Editing a nanobody against the ArsD repressor

The target was ArsD, the arsenical resistance operon trans-acting repressor from Moorella, in a sequence that may represent one domain of the protein: MAKVKVEIYDYPSSGGGCGCGCGGGAAMTTAAIKKQVGELQQQLEEKFAGQAEAVYIDLRAVPRDQVPSELRALTNGPYPAPLVVVDGTPRYAGDIPCEEIIKEVGNILA

The starting binder was a nanobody (VHH) of 113 residues: QVQLQESGGGLVQPGGSLRLSCAASGTFTIGYLMGWYRQAPGKERELVASIMNDGSTYYAESVEGRFTISRDNVKNTLYLQMNSLKPEDTAMYYCRDYSSGSWGQGTQVTVSS

A model of the two together, with the target as the first chain:
């Protein structure tokens, strides 16, 4: 049985994403991302034991020009870090809203 | 523990073709971003191609137009079609799932007359 994956991608946040005065769109720091991923992992295990997982991926380990063009475009301006992908679909950027993510995961598993 | 298993390597003549496969073991679902890397003797491992869940791709300049990465999300399998192979393509080829950080064991591709 395949698990529902929540993938959290971390990357350098570009200032271009807020040139228009985007409110709460500021990127999270790497430390904050890792802490929040840990909290999400714990909550997913408590609620869905073995049916869902959250994982952290550091895109800094991939040279930016080697990232597929669509992902590079999303992460190079309009979406501050992190990018949250729920069950294969990008859903959030710049925040890890655990309550909303858990609700979505629950709906997918129902 | 995620295990990725590459297959499809072998010995081929210059100009030949090979199709590599990478299968995930058990109930593992391959991630949003997947990639093929290669490592020739005495060289660092380099990214050859990558693919997103929606089919968007990247290719290294040295293989663009000759290699095609693809994925089958139903079978949880990643592929690399390699055409017009050259001796400089000789390397161990590795599959990578970025979501787990896992690498496969590798499959050897040797292009030689």
């Amino acid at each position: 049985m395949a698990k529902v994956k929540v993938e959290i991608y971390d990357y350098p946040s570009s200032g271009g994403g807020c040139g228009c005065g985007c409110g709460g769109g500021a990127a999270m720091t790497t430390a904050a991302i890792k802490k929040q991923v840990g909290e999400l992992q714990q909550q997913l295990e408590e609620k869905f034991a073995g049916q869902a997982e959250a994982v952290y991926i550091d895109l800094r380990a991939v040279p930016r020009d080697q990232v597929p063009s669509e992902l590079r475009a999303l992460t190079n301006g309009p979406y501050p870090a992190p990018l949250v992908v729920v069950d294969g679909t990008p859903r959030y950027a710049g925040d890890i809203p655990c309550e909303e993510i858990i609700k979505e995961v629950g709906n997918i598993l129902a | 523990q995620v295990q990725l298993q590459e297959s499809g390597g072998g010995l081929v003549q210059p100009g030949g073709s090979l199709r590599l496969s990478c299968a995930a073991s058990g109930t593992f679902t391959i991630g949003y971003l997947m990639g093929w890397y290669r490592q020739a003797p005495g060289k660092e491992r380099e990214l050859v191609a990558s693919i997103m869940n929606d089919g968007s791709t990247y290719y290294a300049e040295s293989v663009e137009g000759r290699f095609t990465i693809s994925r089958d999300n139903v079978k949880n399998t990643l592929y690399l079609q390699m055409n017009s192979l050259k001796p400089e393509d000789t390397a161990m080829y590795y599959c990578r799932d970025y979501s787990s950080g896992s690498w496969g064991q590798g499959t050897q591709v040797t292009v030689s007359s």

Residues are numbered sequentially along each chain, without an antibody numbering scheme. All structures and outcomes here are a structural model's predictions, plausible but not verified by measurement.

The site combined a stretch of the target's β-sheet with neighbouring loops and a short helix. In the starting model, the binder's CDR1 lay along the strand carrying target K5, E7 and Y9, and binder Y32 reached across to target V85, G88 and P90. CDR2 covered the target's loop and helix from D65 to L71, with framework residue L47 against target Q66. In CDR3, binder D97 formed a salt bridge with target K5, flanked by contacts from binder Y98 and S99.

1. N53D, in CDR2, was predicted to be very harmful relative to the starting design. Binder N53 had made a hydrogen bond to the backbone of target G88, whereas the variant could not be placed on the target with confidence. Asparagine and aspartate have nearly the same shape, but only the amide can donate a hydrogen bond to a backbone carbonyl. Losing that donor and bringing a charge up to the target loop probably explained the result, and N53 stayed.

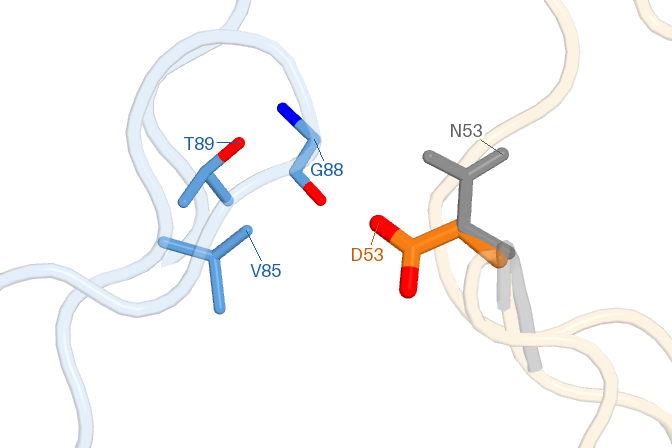
N53D laid onto the earlier design's pose near target V85, G88 and T89, with the old side chain in gray, the new one in orange and the target's residues in blue. Each close-up shows one of several predicted models, with close polar atoms joined by dashes; the text follows the consensus of the predictions, so the two can differ.

2. T29I, in CDR1, underperformed the starting design in silico by a wide margin. Binder T29 had been hydrogen-bonded to target K5 through the backbone, and with isoleucine no reliable binding mode emerged. Isoleucine can make the same backbone bond, so the contact alone did not explain the loss. The longer branched side chain may have disturbed the way the loop lay against the target strand. The edit was dropped.

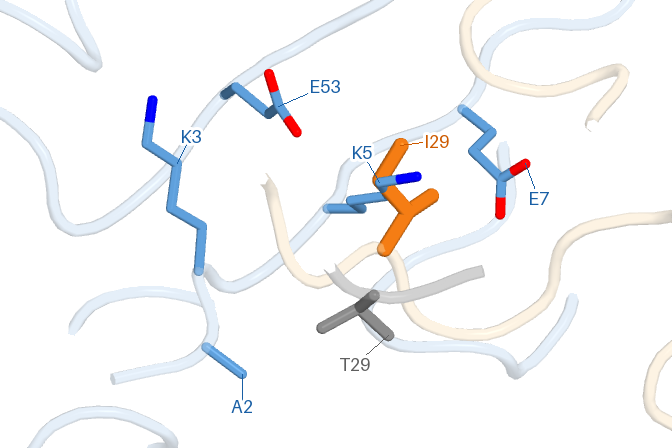
T29I superimposed on the earlier design's pose, with target A2, K3, K5, E7 and E53.

3. Y98F, in CDR3, was predicted to be harmful, and the starting design remained the best design so far. Binder Y98 had rested against target V62, but the variant's position on the target was uncertain. Phenylalanine keeps the ring and lacks only the hydroxyl, for which no hydrogen bond to the target had been seen. The contacts therefore offered no clear reason for the decline.

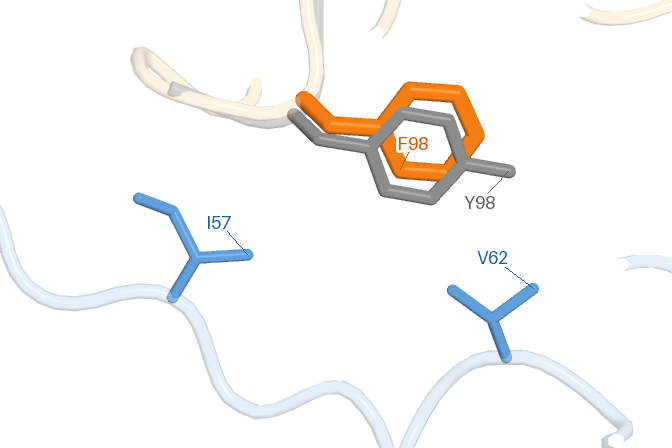
Y98F beside target I57 and V62.

4. With I51Y, in CDR2, the design underperformed badly in silico. Binder I51 had made no consistent contact with the target, yet the tyrosine variant had no dependable docked arrangement. In nanobodies this residue usually points into the domain and supports CDR2. A bulky ring there could have displaced its neighbours M52 and N53, both of which touched the target. Isoleucine was kept.

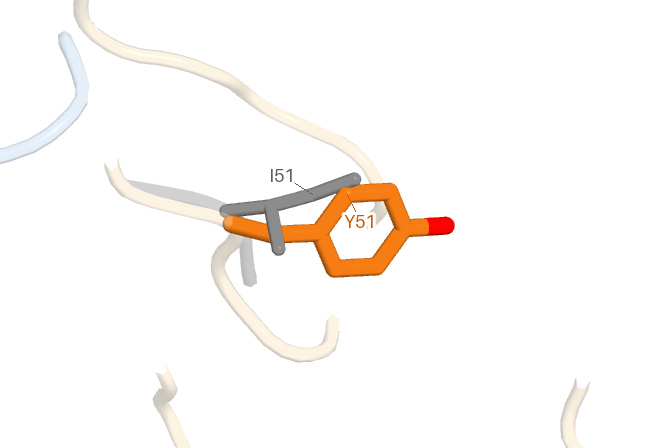
I51Y laid onto the earlier design's pose, with no target residue near enough to be drawn.

5. M52K, also in CDR2, was predicted to be strongly harmful. Binder M52 had lain against target P68, E70 and L71, and with lysine the model no longer settled on a complex. A positive charge might seem a good partner for target E70, but the proline and leucine make this patch largely nonpolar. The likely cost was stripping water from a charged amino group to fit it against them. The starting design was again retained.

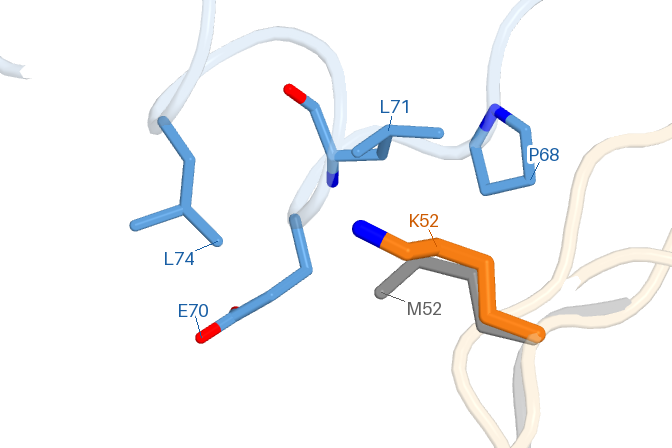
M52K superimposed on the earlier design's pose, next to target P68, E70, L71 and L74.

6. T29P, in CDR1, outperformed the starting design in silico and became the best design so far. Binder P29 kept the backbone hydrogen bond to target K5 that threonine had made. Proline has no amide hydrogen, so its share in that bond must come from the carbonyl. Nearby, binder F28 gained contacts with target K3 and E53, and binder L33 gained a backbone hydrogen bond to target Y9, while binder M52 lost touch with target E70. Proline restricts the backbone, and it may have held CDR1 in a shape suited to the target strand. That reading also fitted T29I, which had added nonpolar bulk without the same restraint.

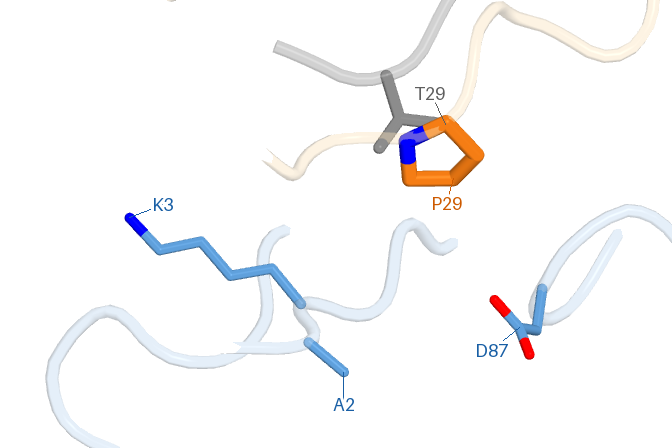
T29P near target A2, K3 and D87.

7. Y32N, made in CDR1 of the design now carrying P29, was predicted to be highly harmful. Binder Y32 had formed a backbone hydrogen bond with target E7 while its side chain lay against target Y9, V85 and P90. The asparagine variant could not be docked convincingly. A small polar amide cannot cover such a broad nonpolar patch, and losing that packing probably also unsettled the backbone pairing. The edit was not carried forward.

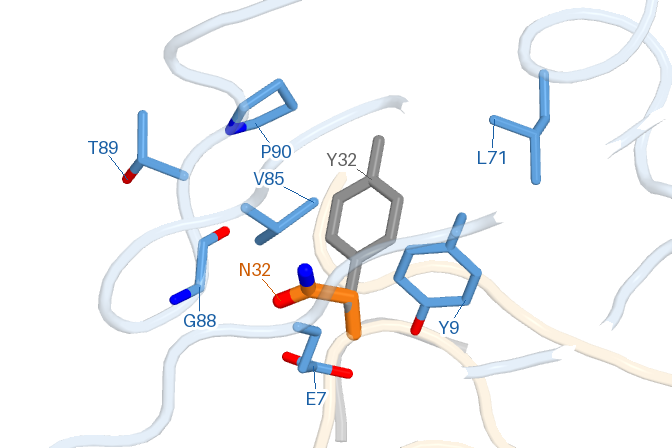
Y32N laid onto the earlier design's pose, with target residues including E7, Y9, V85 and P90.

8. L33D, at the next CDR1 position, greatly underperformed the best design so far in silico. Binder L33 had touched target P68 and made the backbone hydrogen bond to target Y9, but with aspartate there was no trustworthy placement. A proline ring offers a carboxylate no polar partner, so the edit presumably exchanged a comfortable hydrophobic contact for a poorly solvated charge. Leucine stayed.

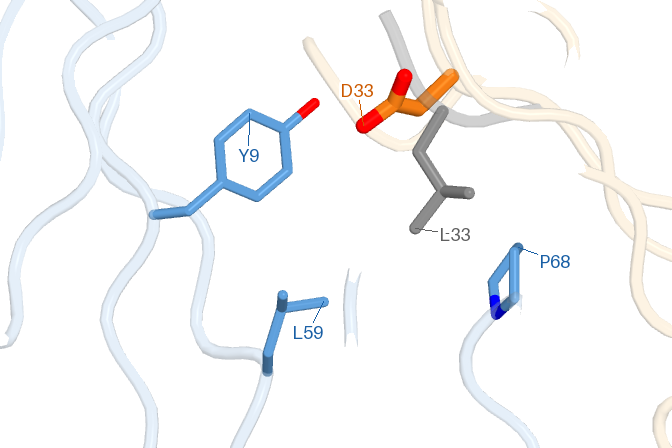
L33D superimposed on the earlier design's pose, beside target Y9, L59 and P68.

9. For S99L, in CDR3, the predicted effect was very harmful. Binder S99 had hydrogen-bonded to target K5 and sat against both K5 and E7, whereas the leucine variant's binding mode was unresolved. Leucine removes the hydroxyl and puts a larger, greasy group between charged side chains. Either change could have mattered, and crowding target K5 might also have disturbed its salt bridge with binder D97. The edit was rejected.

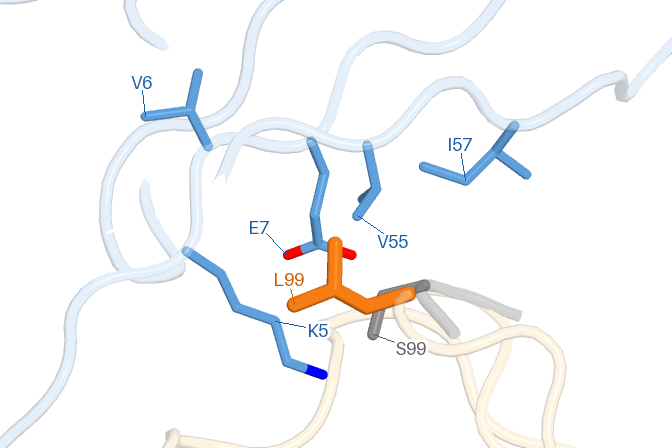
S99L laid onto the earlier design's pose, with target K5, V6, E7, V55 and I57.

10. I30W, in CDR1, was predicted to be severely harmful and was discarded. Binder I30 had only grazed target K5, and the tryptophan variant had no well-defined position on the target. So slight a contact hardly accounted for so large a loss. As with binder I51, the side chain may have mattered mainly for supporting its own loop, in a space too small for an indole ring.

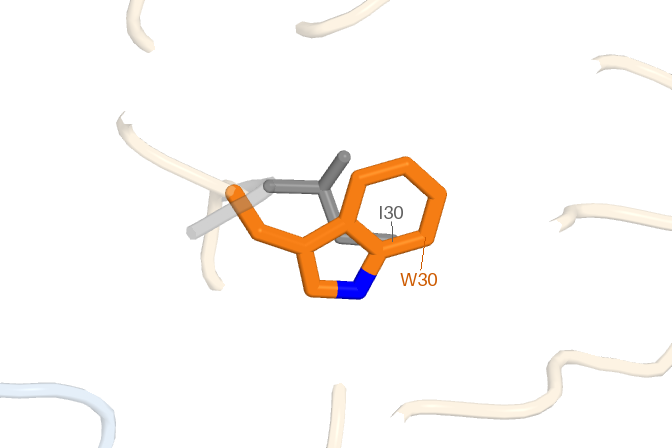
I30W, with no target residue close enough to be shown.

11. Y98F, tried again in CDR3 with P29 now present, underperformed the best design so far in silico. This time the complex could be modelled, and binder F98 rested against target V62 as tyrosine had. Binder S50 also gained a contact with target P68, and binder M52 regained target E70. These contacts did not explain the poorer result. Still, tyrosine had now been preferred in both backgrounds, perhaps because its hydroxyl suited a partly exposed position, and it was kept.

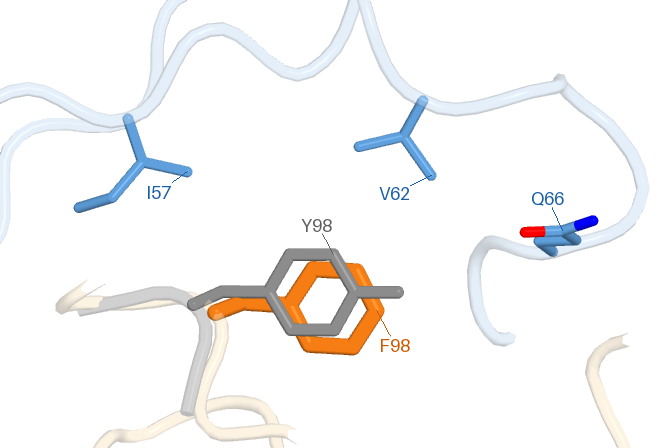
Y98F with target I57, V62 and Q66.

12. S99R, in CDR3, fared much like the leucine edit at that position and was predicted to be strongly harmful. In place of binder S99's hydrogen bond to target K5 and its close fit against K5 and E7, there was no credible complex. Arginine could in principle pair with target E7, but it would also bring a positive charge close to target K5. Since a nonpolar and a charged replacement had both done poorly, the simplest inference was that this spot needed something small, probably with a hydroxyl. Serine remained.

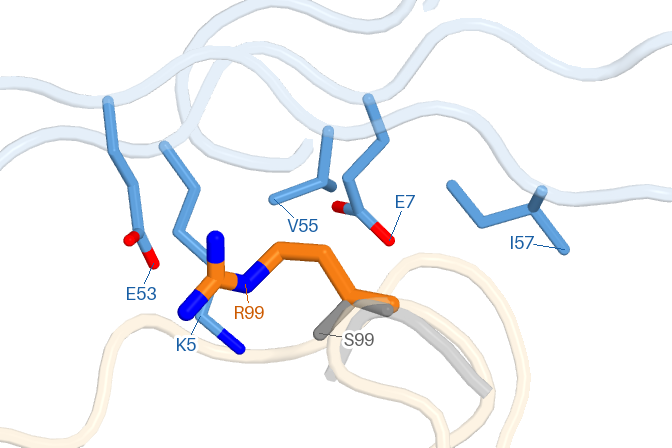
S99R superimposed on the earlier design's pose, with target K5, E7, E53, V55 and I57.

13. F28Y, in CDR1, underperformed heavily in silico. Binder F28 had lain against target K3 and E53, contacts that had appeared with T29P, but the tyrosine variant could not be positioned reliably. Those charged neighbours might have been expected to tolerate a hydroxyl, so the contacts did not readily explain the outcome. Possibly the ring lay along their nonpolar stems with no room at its tip. Phenylalanine was retained.

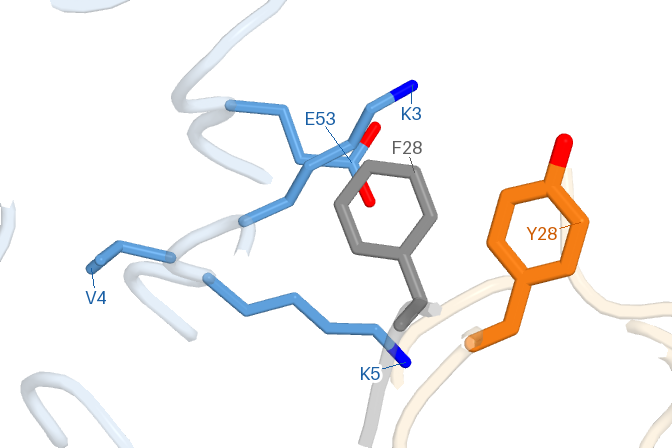
F28Y laid onto the earlier design's pose, near target K3, V4, K5 and E53.

14. Y58Q, in CDR2, was predicted to be very harmful. Binder Y58 had spread across target D65, Q66 and P68, and with glutamine the model lost confidence in how the proteins met. Aromatic rings stack well against proline and the flat peptide groups of a loop. Glutamine is polar enough for these surroundings, but it probably lacked the broad, rigid face needed to cover them. The best design so far still carried T29P alone.

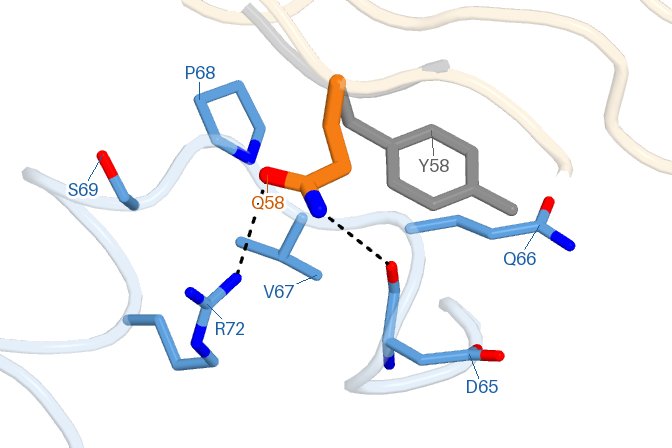
Y58Q alongside the target segment from D65 to S69, and target R72.

15. M52L, in CDR2, outperformed the best design so far in silico by a large margin and was carried forward. Binder M52 had been touching target P68 and L71, and leucine kept both while also reaching target E70. Binder S50 gained a contact with target P68, and binder D54 was no longer close to the like charge of target E70. Binder L33 lost its backbone hydrogen bond to target Y9. Leucine is nonpolar and less flexible than methionine, so it may have seated CDR2 more snugly, consistent with lysine having fared so poorly here. The added contacts with P68 and E70 had also appeared in variant 11 without an overall gain, which suggested that leucine's shape or the eased repulsion mattered more.

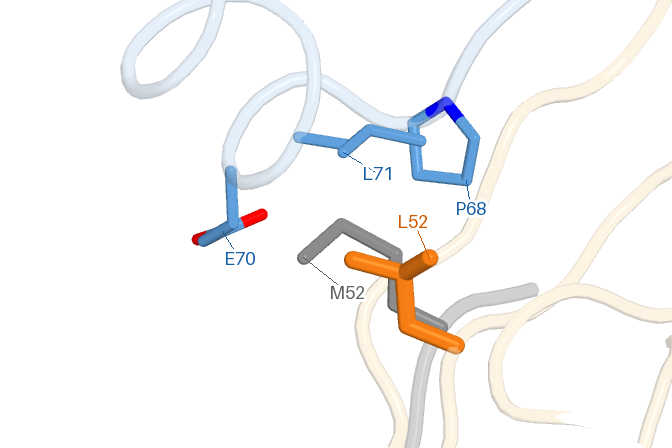
M52L against target P68, E70 and L71.

16. Y32F, made in CDR1 of the design carrying P29 and L52, was predicted to be harmful. Binder F32 preserved tyrosine's backbone hydrogen bond to target E7 and its packing against target Y9, V85 and P90. It also touched target G88, and binder Y58 gained a contact with target V67. Nothing in these changes explained the decline. Phenylalanine did keep a defined complex where asparagine had not, suggesting that the ring did most of the work and the hydroxyl added something subtler. Tyrosine stayed.

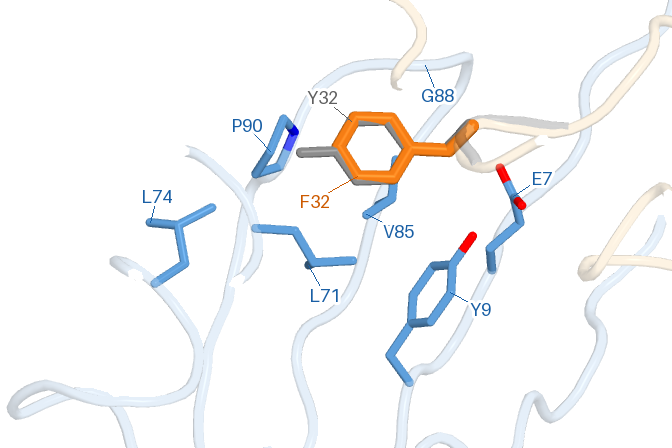
Y32F among target residues including E7, Y9, V85, G88 and P90.

The best design overall was variant 15, which carried T29P and M52L: QVQLQESGGGLVQPGGSLRLSCAASGTFPIGYLMGWYRQAPGKERELVASILNDGSTYYAESVEGRFTISRDNVKNTLYLQMNSLKPEDTAMYYCRDYSSGSWGQGTQVTVSS

It far outperformed the starting design in silico, although its predicted interface was only moderately confident. In this model, binder F28 lay against target K3, V4, Q51, A52 and E53 at one side of the site, while binder L52 and S56 both touched target E70 at the other.

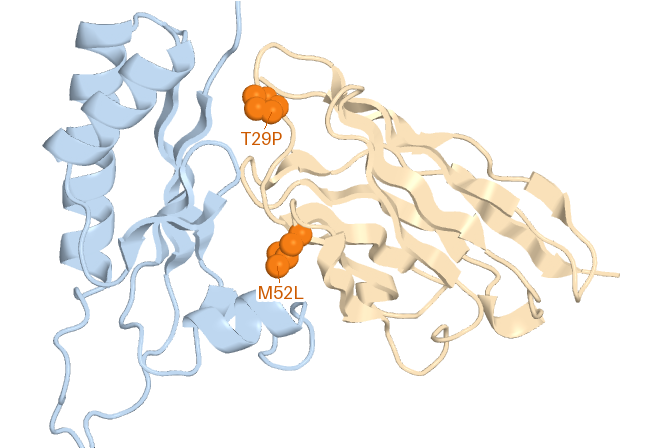
The whole final complex, with the target in pale blue, the binder in pale orange and the side chains that differ from the start as orange spheres.

For this target, the predictions favored a CDR1 that followed the K5 to Y9 strand with backbone hydrogen bonds. That went with proline at binder position 29, phenylalanine at 28, and tyrosine at 32 to cover target Y9, V85 and P90. Around target P68 and L71, they favored leucine at binder positions 33 and 52 and a broad aromatic ring at 58. The polar contacts were best served by asparagine at binder 53 for the backbone of target G88, and a small serine at 99 for target K5. Binder D97 kept its salt bridge to K5 but was never varied. Against target V62, tyrosine was preferred at binder 98.

The predictions argued against charges at binder positions 33, 52 and 53, larger side chains at 99, and bulky rings in place of I30 and I51, even though those isoleucines made little or no contact with the target. They also disfavored replacing the rings at 32 and 58 with amides. Even exchanging phenylalanine and tyrosine was predicted to be harmful at 28, 32 and 98, and extra contacts alone were no guarantee of a better modelled design.